Side-chain swaps in a minibinder against a PTS EIIB domain

The starting design was a 76-residue, three-helix minibinder directed at a PTS EIIB type-3 domain-containing protein from Erysipelotrichaceae. Every structure and binding effect described here came from computation, not experiment.

Target: MIRIAISCGEGFSSGFLANRLEQEVKDHHLEDRASFIRIPYINLAARQNEVDIAMVMPHIEWKVRADKTQYRIPLYVIPFKVMIKPTVEDYIEDAEDILKLANGKGGRVRFPEEKRTADVTRLCSHRKWLAERSEKQ

Starting design: QRELLRELRELIRRLRREARVAEARGDPDLARFFRRLEREARAMVDRYNEDASDEELERLFDRIIIEILRLSRELQ

In silico complex, binder last:
């Protein structure tokens, strides 16, 4: 089971997303795979022991870039388009793959193809996106 | 800051492009979703200028993201 924080600034979007994803975990019987909680970004460093990964809302990416905190957990900034047709499985898959990529290292982690979060165009998990590209070869 | 405002304007341009792509692929519900979201985001942005604080722009982005999440549920 992966414990996932959804983090934003002073707004309410992360709570909206976290509550929705946690309801989808229950609806799809995925409790063995993941849990989602909201942690305001200002509190993330102090509360990082509660989770295995933080998924950060895209509109506060600038806070992540400015942050000099040495996190023990990986942080992944969620792309805008990934939020348009999200399934809870897509978020879990990205969390799994980011954790594997981080390999125990804390701090911000990016998929290699995602140099600018704003330029990410996939409507599914990175894993599904790669599989689709391979099939079109 | 200027980076946030630039990213917001880029998002609005992308929403228009995504509506055209969805229409071309024969998905009118998705096209309507993107057009509605683009219209709402533009109306919100027109109330702000480059003098807006980072906190004001962050709150604007937060509202737009909540609308994305609400409207995406209607598509599902």
């Amino acid at each position: 089971m992966i414990r996932i924080a959804i983090s934003c600034g002073e707004g309410f979007s992360s709570g909206f997303l976290a509550n929705r994803l946690e309801q989808e975990v229950k609806d799809h019987h995925l409790e063995d795979r993941a849990s989602f909680i909201r942690i305001p970004y200002i509190n993330l460093a102090a509360r990082q022991n509660e989770v295995d990964i933080a998924m950060v809302m895209p509109h506060i990416e600038w806070k992540v870039r400015a942050d000099k905190t040495q996190y023990r957990i990986p942080l992944y900034v969620i792309p805008f388009k990934v939020m348009i047709k999200p399934t809870v499985e897509d978020y879990i898959e990205d969390a799994e793959d980011i954790l594997k990529l981080a390999n125990g290292k804390g701090g911000r982690v990016r998929f290699p193809e995602e140099k600018r979060t704003a330029d990410v165009t996939r409507l599914c998990s990175h894993r599904k996106w790669l599989a689709e590209r391979s099939e079109k070869q | 800051q200027r980076e946030l405002l630039r990213e917001l304007r880029e998002l609005i341009r992308r929403l228009r492009r995504e509506a055209r792509v969805a229409e071309a692929r024969g998905d009118p519900d998705l096209a309507r979703f993107f057009r509605r979201l683009e219209r709402e985001a533009r109306a919100m942005v027109d109330r702000y200028n480059e003098d807006a604080s980072d906190e004001e722009l962050e709150r604007l982005f937060d509202r737009i993201i909540i609308e994305i999440l609400r409207l995406s549920r209607e598509l599902q």

The binder's third helix lay across the target's Glu10–Arg20 stretch, His59 and Phe80–Ile84. Its first helix ran past target Trp62, Phe80 and Lys81, while its second touched Ile84. Each step altered the best design so far, called the parent. Swapped residues belong to the binder, and the partners they contact belong to the target.

1. E7Q/D62Q/I65L. Glu7 lay near the like-charged Glu61, Asp62 hydrogen-bonded to Ser13, His59 and the Phe12–Ser13 backbone, and Ile65 rested among Ser13, Pro58, His59, Phe80 and Met83. Predicted binding was much weaker, and no reliable pose emerged. A longer, neutral glutamine may have failed to reproduce the aspartate's bonds.

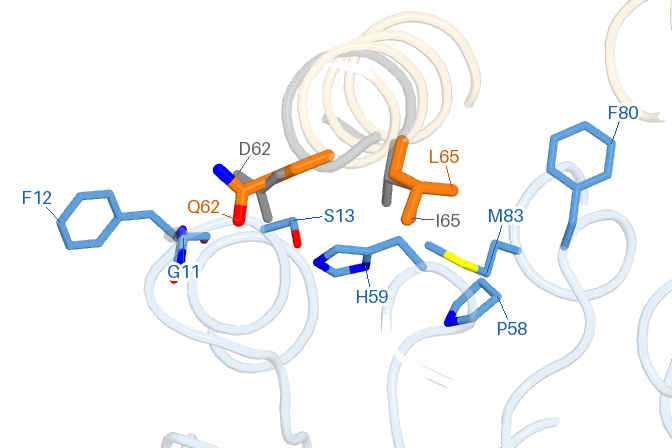
D62Q and I65L near target Phe12, Ser13, His59, Phe80 and Met83, with old side chains gray, new ones orange and target residues blue. The close-ups each come from a single predicted structure, whose polar contacts are dashed; the text goes by what most predictions agree on, which may be fewer bonds.

2. S53T/I65V/S72D. Ser53 had no steady partner, Ile65 occupied the patch between Ser13 and Met83, and Ser72 hydrogen-bonded to Arg20 while touching Ile84. The result was a predicted loss, with placement uncertain. A charge beside nonpolar Ile84 was one possible cause.

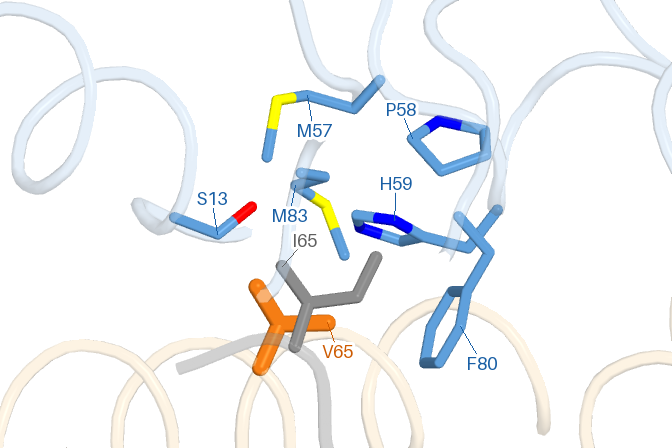
I65V with target Ser13, Pro58, His59, Phe80 and Met83.

3. E58A/I68V/S72D. Glu58 touched Ile60, paired with Lys63 and bonded to the Glu10 backbone; Ile68 leaned on Met83 and Ile84; Ser72 bonded to Arg20. The set was predicted to be damaging and gave no dependable pose. Asp72 was again a suspect, though the smaller side chains may also have cost packing.

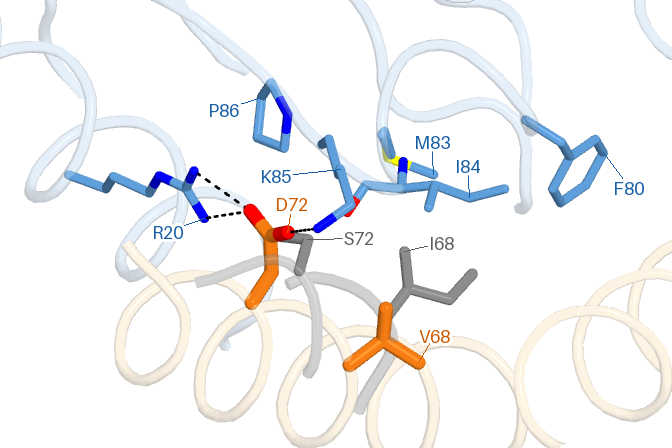
S72D and I68V with target Arg20, Met83 and Ile84.

4. E58V/L69W/R70W. Glu58 lay against Ile60, Leu69 against Phe16, Leu17 and Met83, and Arg70 against Phe16. A large predicted loss followed, leaving the binder's position unresolved. Adjacent tryptophans may have been too bulky for this helix-to-helix contact.

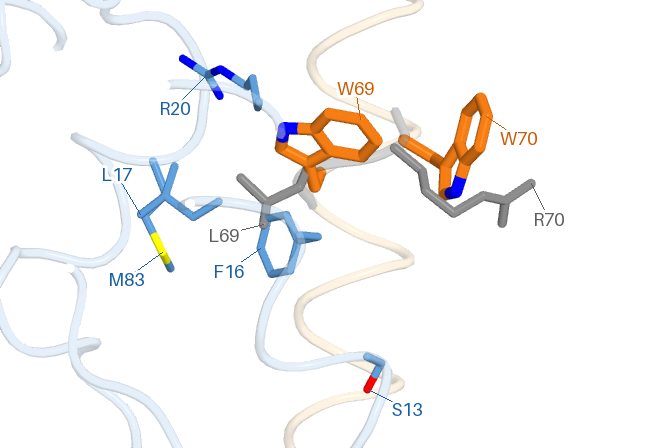
L69W and R70W with target Phe16, Leu17, Arg20 and Met83.

5. R14K/E18L. Arg14 hydrogen-bonded to the Ala118 backbone, and Glu18 formed a salt bridge with Lys81. Predicted binding weakened, and the complex could not be modelled with confidence. Leucine cannot form that bridge, which may have contributed.

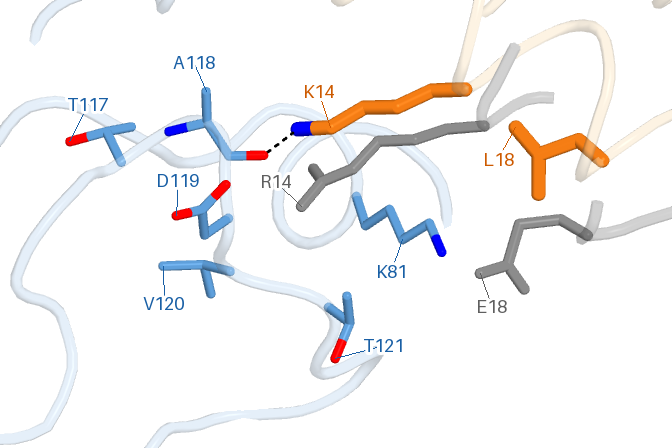
R14K and E18L with target Lys81, Ala118 and Asp119.

6. D54N/R73L/Q76M. Asp54 made no lasting contact, Arg73 grazed Arg20, and Gln76 hydrogen-bonded to the Pro86 backbone. These swaps brought a predicted loss. Without a trustworthy pose, the cause remained unclear.

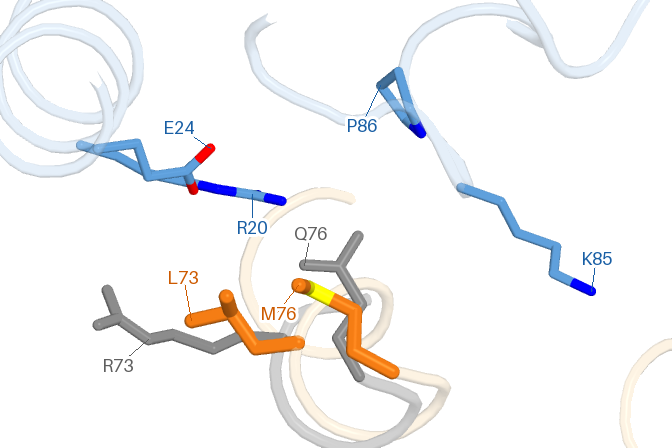
R73L and Q76M with target Arg20, Lys85 and Pro86.

7. L11V/F33V/D62H. Leu11 touched Phe80, Phe33 touched Ile84, and Asp62 held its hydrogen bonds around Ser13. The combination was predicted to be severely damaging, with no settled pose. Histidine probably fitted the aspartate's niche poorly, and the valines offered less nonpolar surface. The starting design remained the parent.

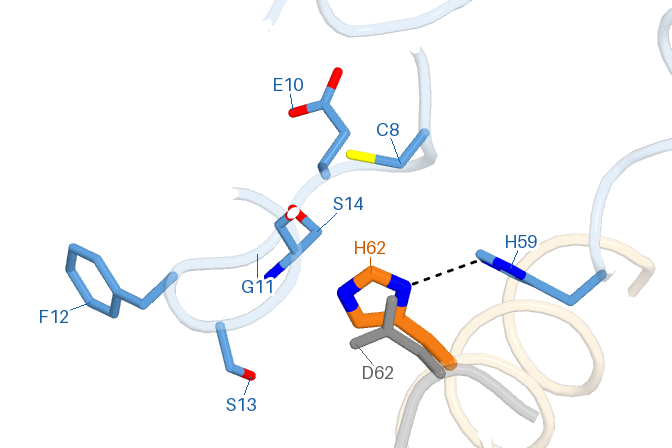
D62H with target Gly11, Phe12, Ser13 and His59.

8. R14F/F61M. Arg14 reached the Ala118 backbone, while Phe61 lay against His59 and Phe80. Predicted binding was stronger, and this design became the parent. Phe14 settled against Phe80, Ile84 and Lys81, whereas Met61 kept only His59 and binder Ile68 lost Met83. Covering that largely nonpolar patch with a ring plausibly outweighed the lost hydrogen bond, although the swaps were not tested separately.

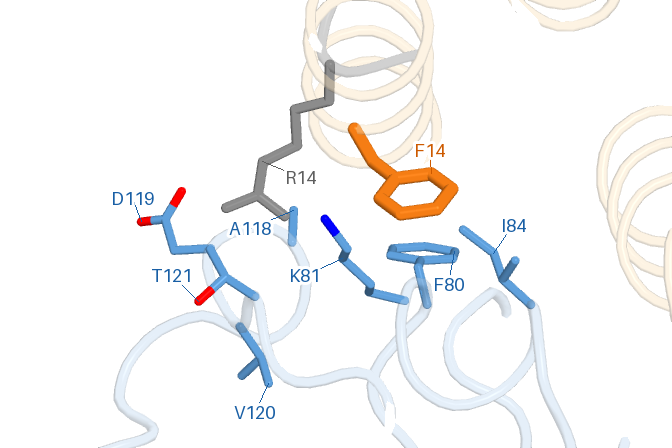
R14F with target Phe80, Lys81, Ile84 and Ala118.

9. E58F/R73K/L75I. In the new parent, Glu58 formed a salt bridge with Lys63, and neither Arg73 nor Leu75 had a steady partner. A predicted gain carried all three swaps forward. Phe58 spread over the Cys8–Gly11 loop, His59 and Ile60; Lys73 only brushed Arg20, and Ile75 made no stable contact. The ring was the likeliest contributor, since glycines leave backbone exposed for a flat side chain to cover.

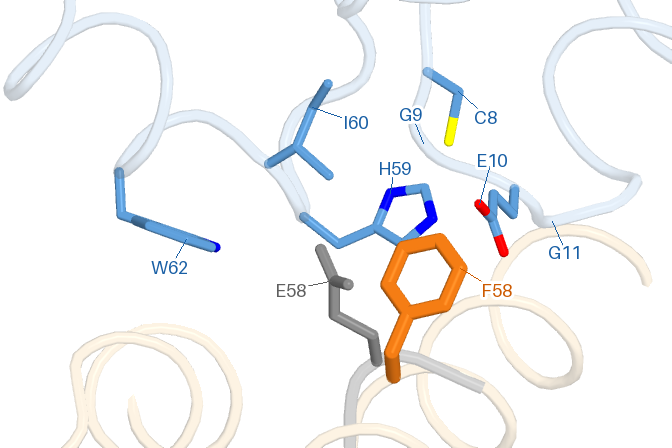
E58F with target Cys8, Gly9, Glu10, Gly11, His59 and Ile60.

10. L4I/R17N/D62N. Leu4 touched Trp62, Arg17 bonded to the Ala118 backbone and paired with Asp119, and Asp62 engaged Gly11–Ser13 and His59. Predicted binding was far weaker. Ile4 kept its contact, but Asn17 lost its partners and Asn62 bonded only to Ser13. Backbone NH groups at the start of a helix suit a carboxylate, which may explain why even the similarly sized amide fell short; the lost salt bridge could also have mattered.

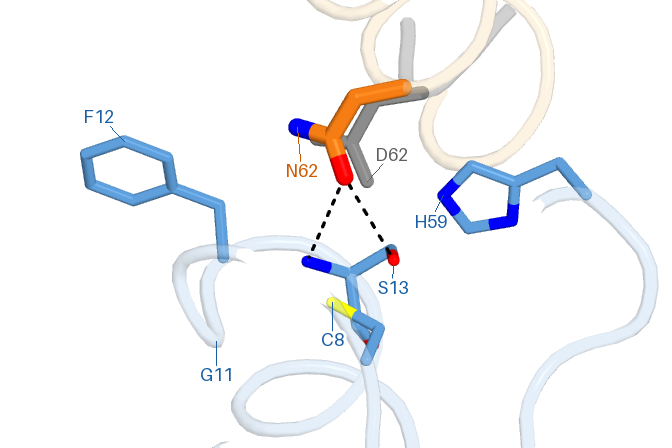
D62N with target Gly11, Phe12, Ser13 and His59.

11. F14L/I68Y. Phe14 covered Phe80, Lys81 and Ile84, and Ile68 also touched Ile84. The pair produced a large predicted loss. Leu14 no longer reached Ile84, while Tyr68 retained it and binder Ile75 picked up Lys85. Leucine may have covered too little of the patch, or tyrosine may have crowded it.

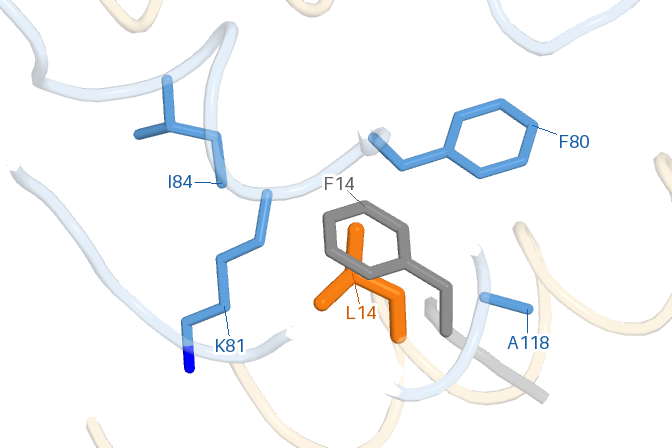
F14L with target Phe80, Lys81 and Ile84.

12. I65V/I66L/R70Q. Ile65 contacted Ser13, His59 and Met83; Ile66 contacted Phe12 and Ser13; Arg70 rested on Phe16. The set was predicted to be advantageous and became the parent. Val65 added Phe80, Leu66 exchanged Phe12 for Phe16, and Gln70 stayed on Phe16. Binder Arg17, Ile68 and Leu69 gained packing against Asp119, Met83 and Ser13, respectively, suggesting a snugger overall fit. Valine's presence here hinted that the loss in step 2 arose from its companion swaps or the different parent.

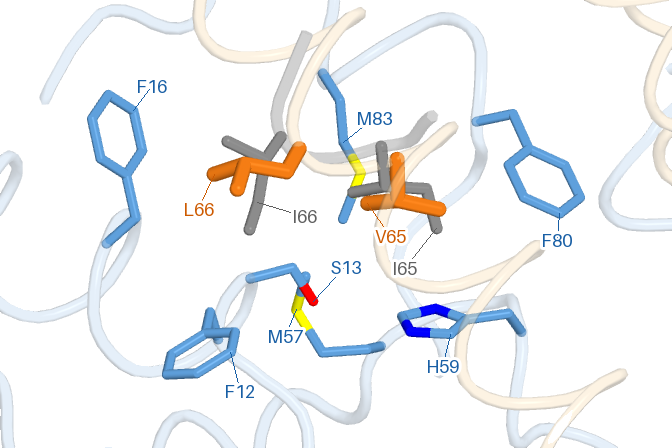
I65V and I66L with target Phe12, Ser13, Phe16, His59, Phe80 and Met83.

13. L4V/L30D/L37A. Leu4 lay on Trp62, whereas Leu30 and Leu37 had no regular target partners. Predicted binding dropped sharply. Asp30 gained a salt bridge with Lys85, but Val4 left Trp62, and binder Arg13 and Glu18 lost contact with Asp119 and Ile84, respectively. Arg17 also stopped packing against Asp119. Removing the second helix's leucines may have loosened the bundle itself.

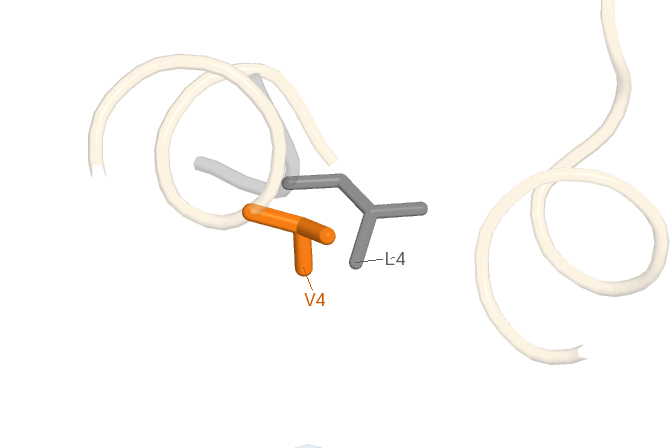
L4V, with the old binder laid onto the new pose and no target residue close enough to be drawn.

14. L11F/S72N. Leu11 met Phe80, while Ser72 bonded to Arg20 and the Ile84 backbone. The outcome was a predicted loss. Phe11 kept Phe80, and Asn72 bonded to the Ile84 and Lys85 backbone but gave up Arg20. Binder Val65 lost Phe80 and Glu3 lost Trp62, as though the larger side chains had nudged the helices out of place.

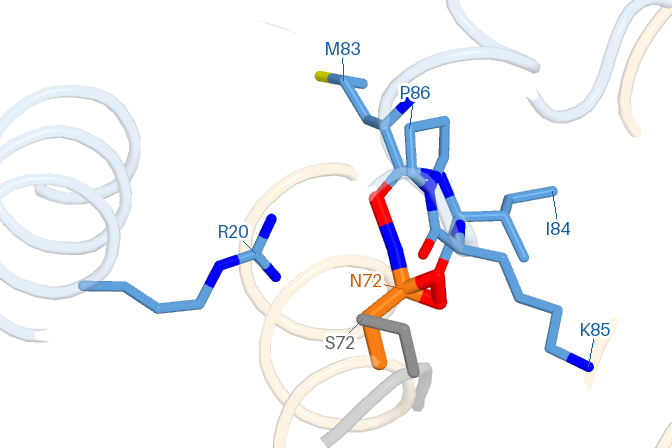
S72N with target Arg20, Ile84 and Lys85.

15. M61Y/I68V. Met61 touched His59, and Ile68 lay on Met83 and Ile84. These swaps were predicted to be highly damaging. Tyr61 added Phe80, but Val68 lost Met83 and scarcely reached Ile84, which binder Glu18 also left. Thinner packing around Ile84 probably outweighed the new aromatic contact.

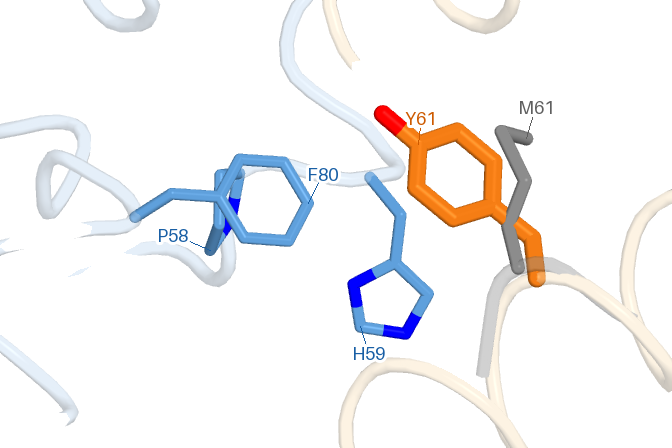
M61Y with target Pro58, His59 and Phe80.

16. L4V/L11F/M61Y. The original residues contacted Trp62, Phe80 and His59, respectively. Predicted binding was weaker. All kept those partners and Tyr61 also reached Phe80, yet binder Val65 lost Phe80 and Glu3 lost Trp62. The added rings may have crowded the space around Phe80.

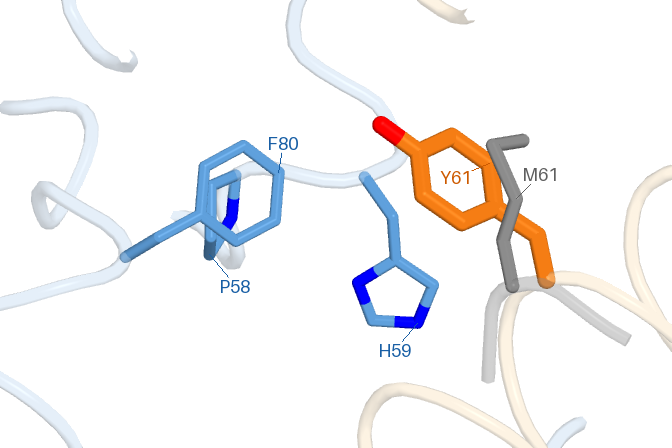
M61Y beside target Pro58, His59 and Phe80.

17. M61Y/S72N. Met61 rested on His59, and Ser72 linked Arg20 with Ile84. A predicted loss resulted. Tyr61 again reached Phe80 as binder Val65 lost it, and Asn72 merely skimmed Lys85. Ile84 gained binder Ile75 but lost Glu18. Asparagine apparently could not reproduce serine's compact bridging geometry.

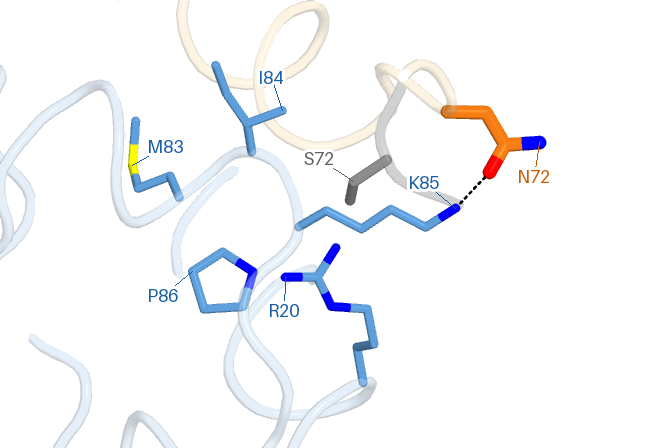
S72N beside target Arg20, Ile84 and Lys85.

18. R6A/L11F/S72E. Arg6 sat near the like-charged Arg65, Leu11 touched Phe80, and Ser72 bonded to Arg20 and Ile84. The set was predicted to be damaging. Ala6 removed that repulsion and Phe11 kept Phe80, but Glu72 found no steady partner, even with Arg20 nearby. Binder Val65 and Ile68 lost Phe80 and Met83, respectively, again suggesting that larger residues disturbed the fit.

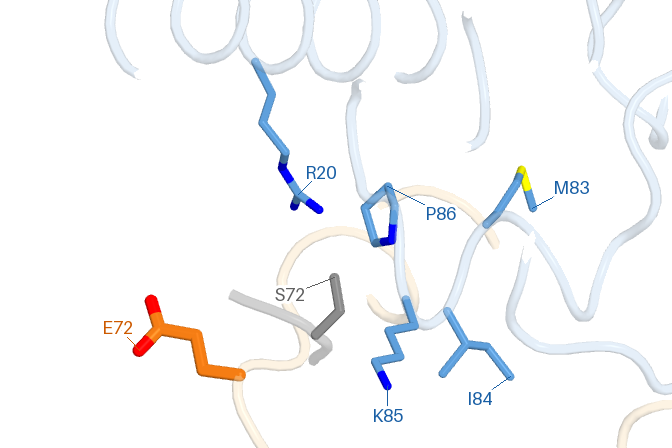
S72E with target Arg20, Met83 and Ile84.

The best design came from step 12 and carried R14F/E58F/F61M/I65V/I66L/R70Q/R73K/L75I. Its predicted binding was much stronger than that of the starting design, and its interface was modelled with confidence.

Final design: QRELLRELRELIRFLRREARVAEARGDPDLARFFRRLEREARAMVDRYNEDASDEELFRLMDRIVLEILQLSKEIQ

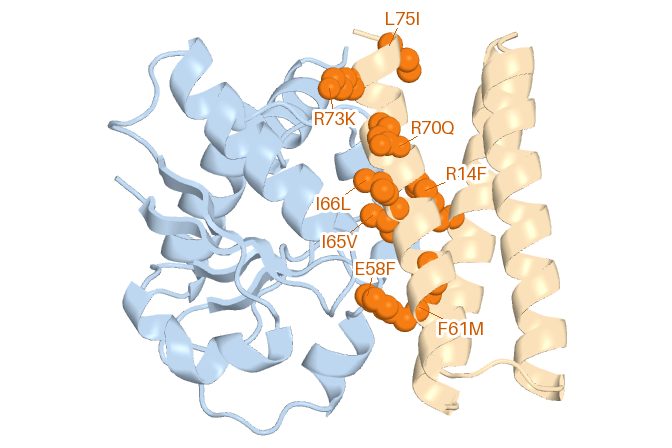
The final complex, with the target pale blue, the binder pale orange and side chains that differ from the start shown as orange spheres.

Because swaps always came in groups, preferences at single positions remained inferences. The predictions favored a binder with Asp62 bonded to the target's Phe12–Ser13 backbone and His59, and a small Ser72 bridging target Arg20 and Ile84. They favored phenylalanine at binder position 58, over the glycine-rich loop, and at 14, over Phe80, Lys81 and Ile84. Between these, moderately sized binder residues suited the nonpolar surface: Leu11, Met61, Val65, Leu66, Ile68 and Leu69. At the rim, the favored design retained binder Leu4 against Trp62, Arg17 paired with Asp119, and Glu18 paired with Lys81. The predictions disfavored sets that replaced Asp62 or Ser72, resized Ile68, put rings at binder positions 11 or 69 or tyrosine at 61, or stripped leucines from the binder's second helix.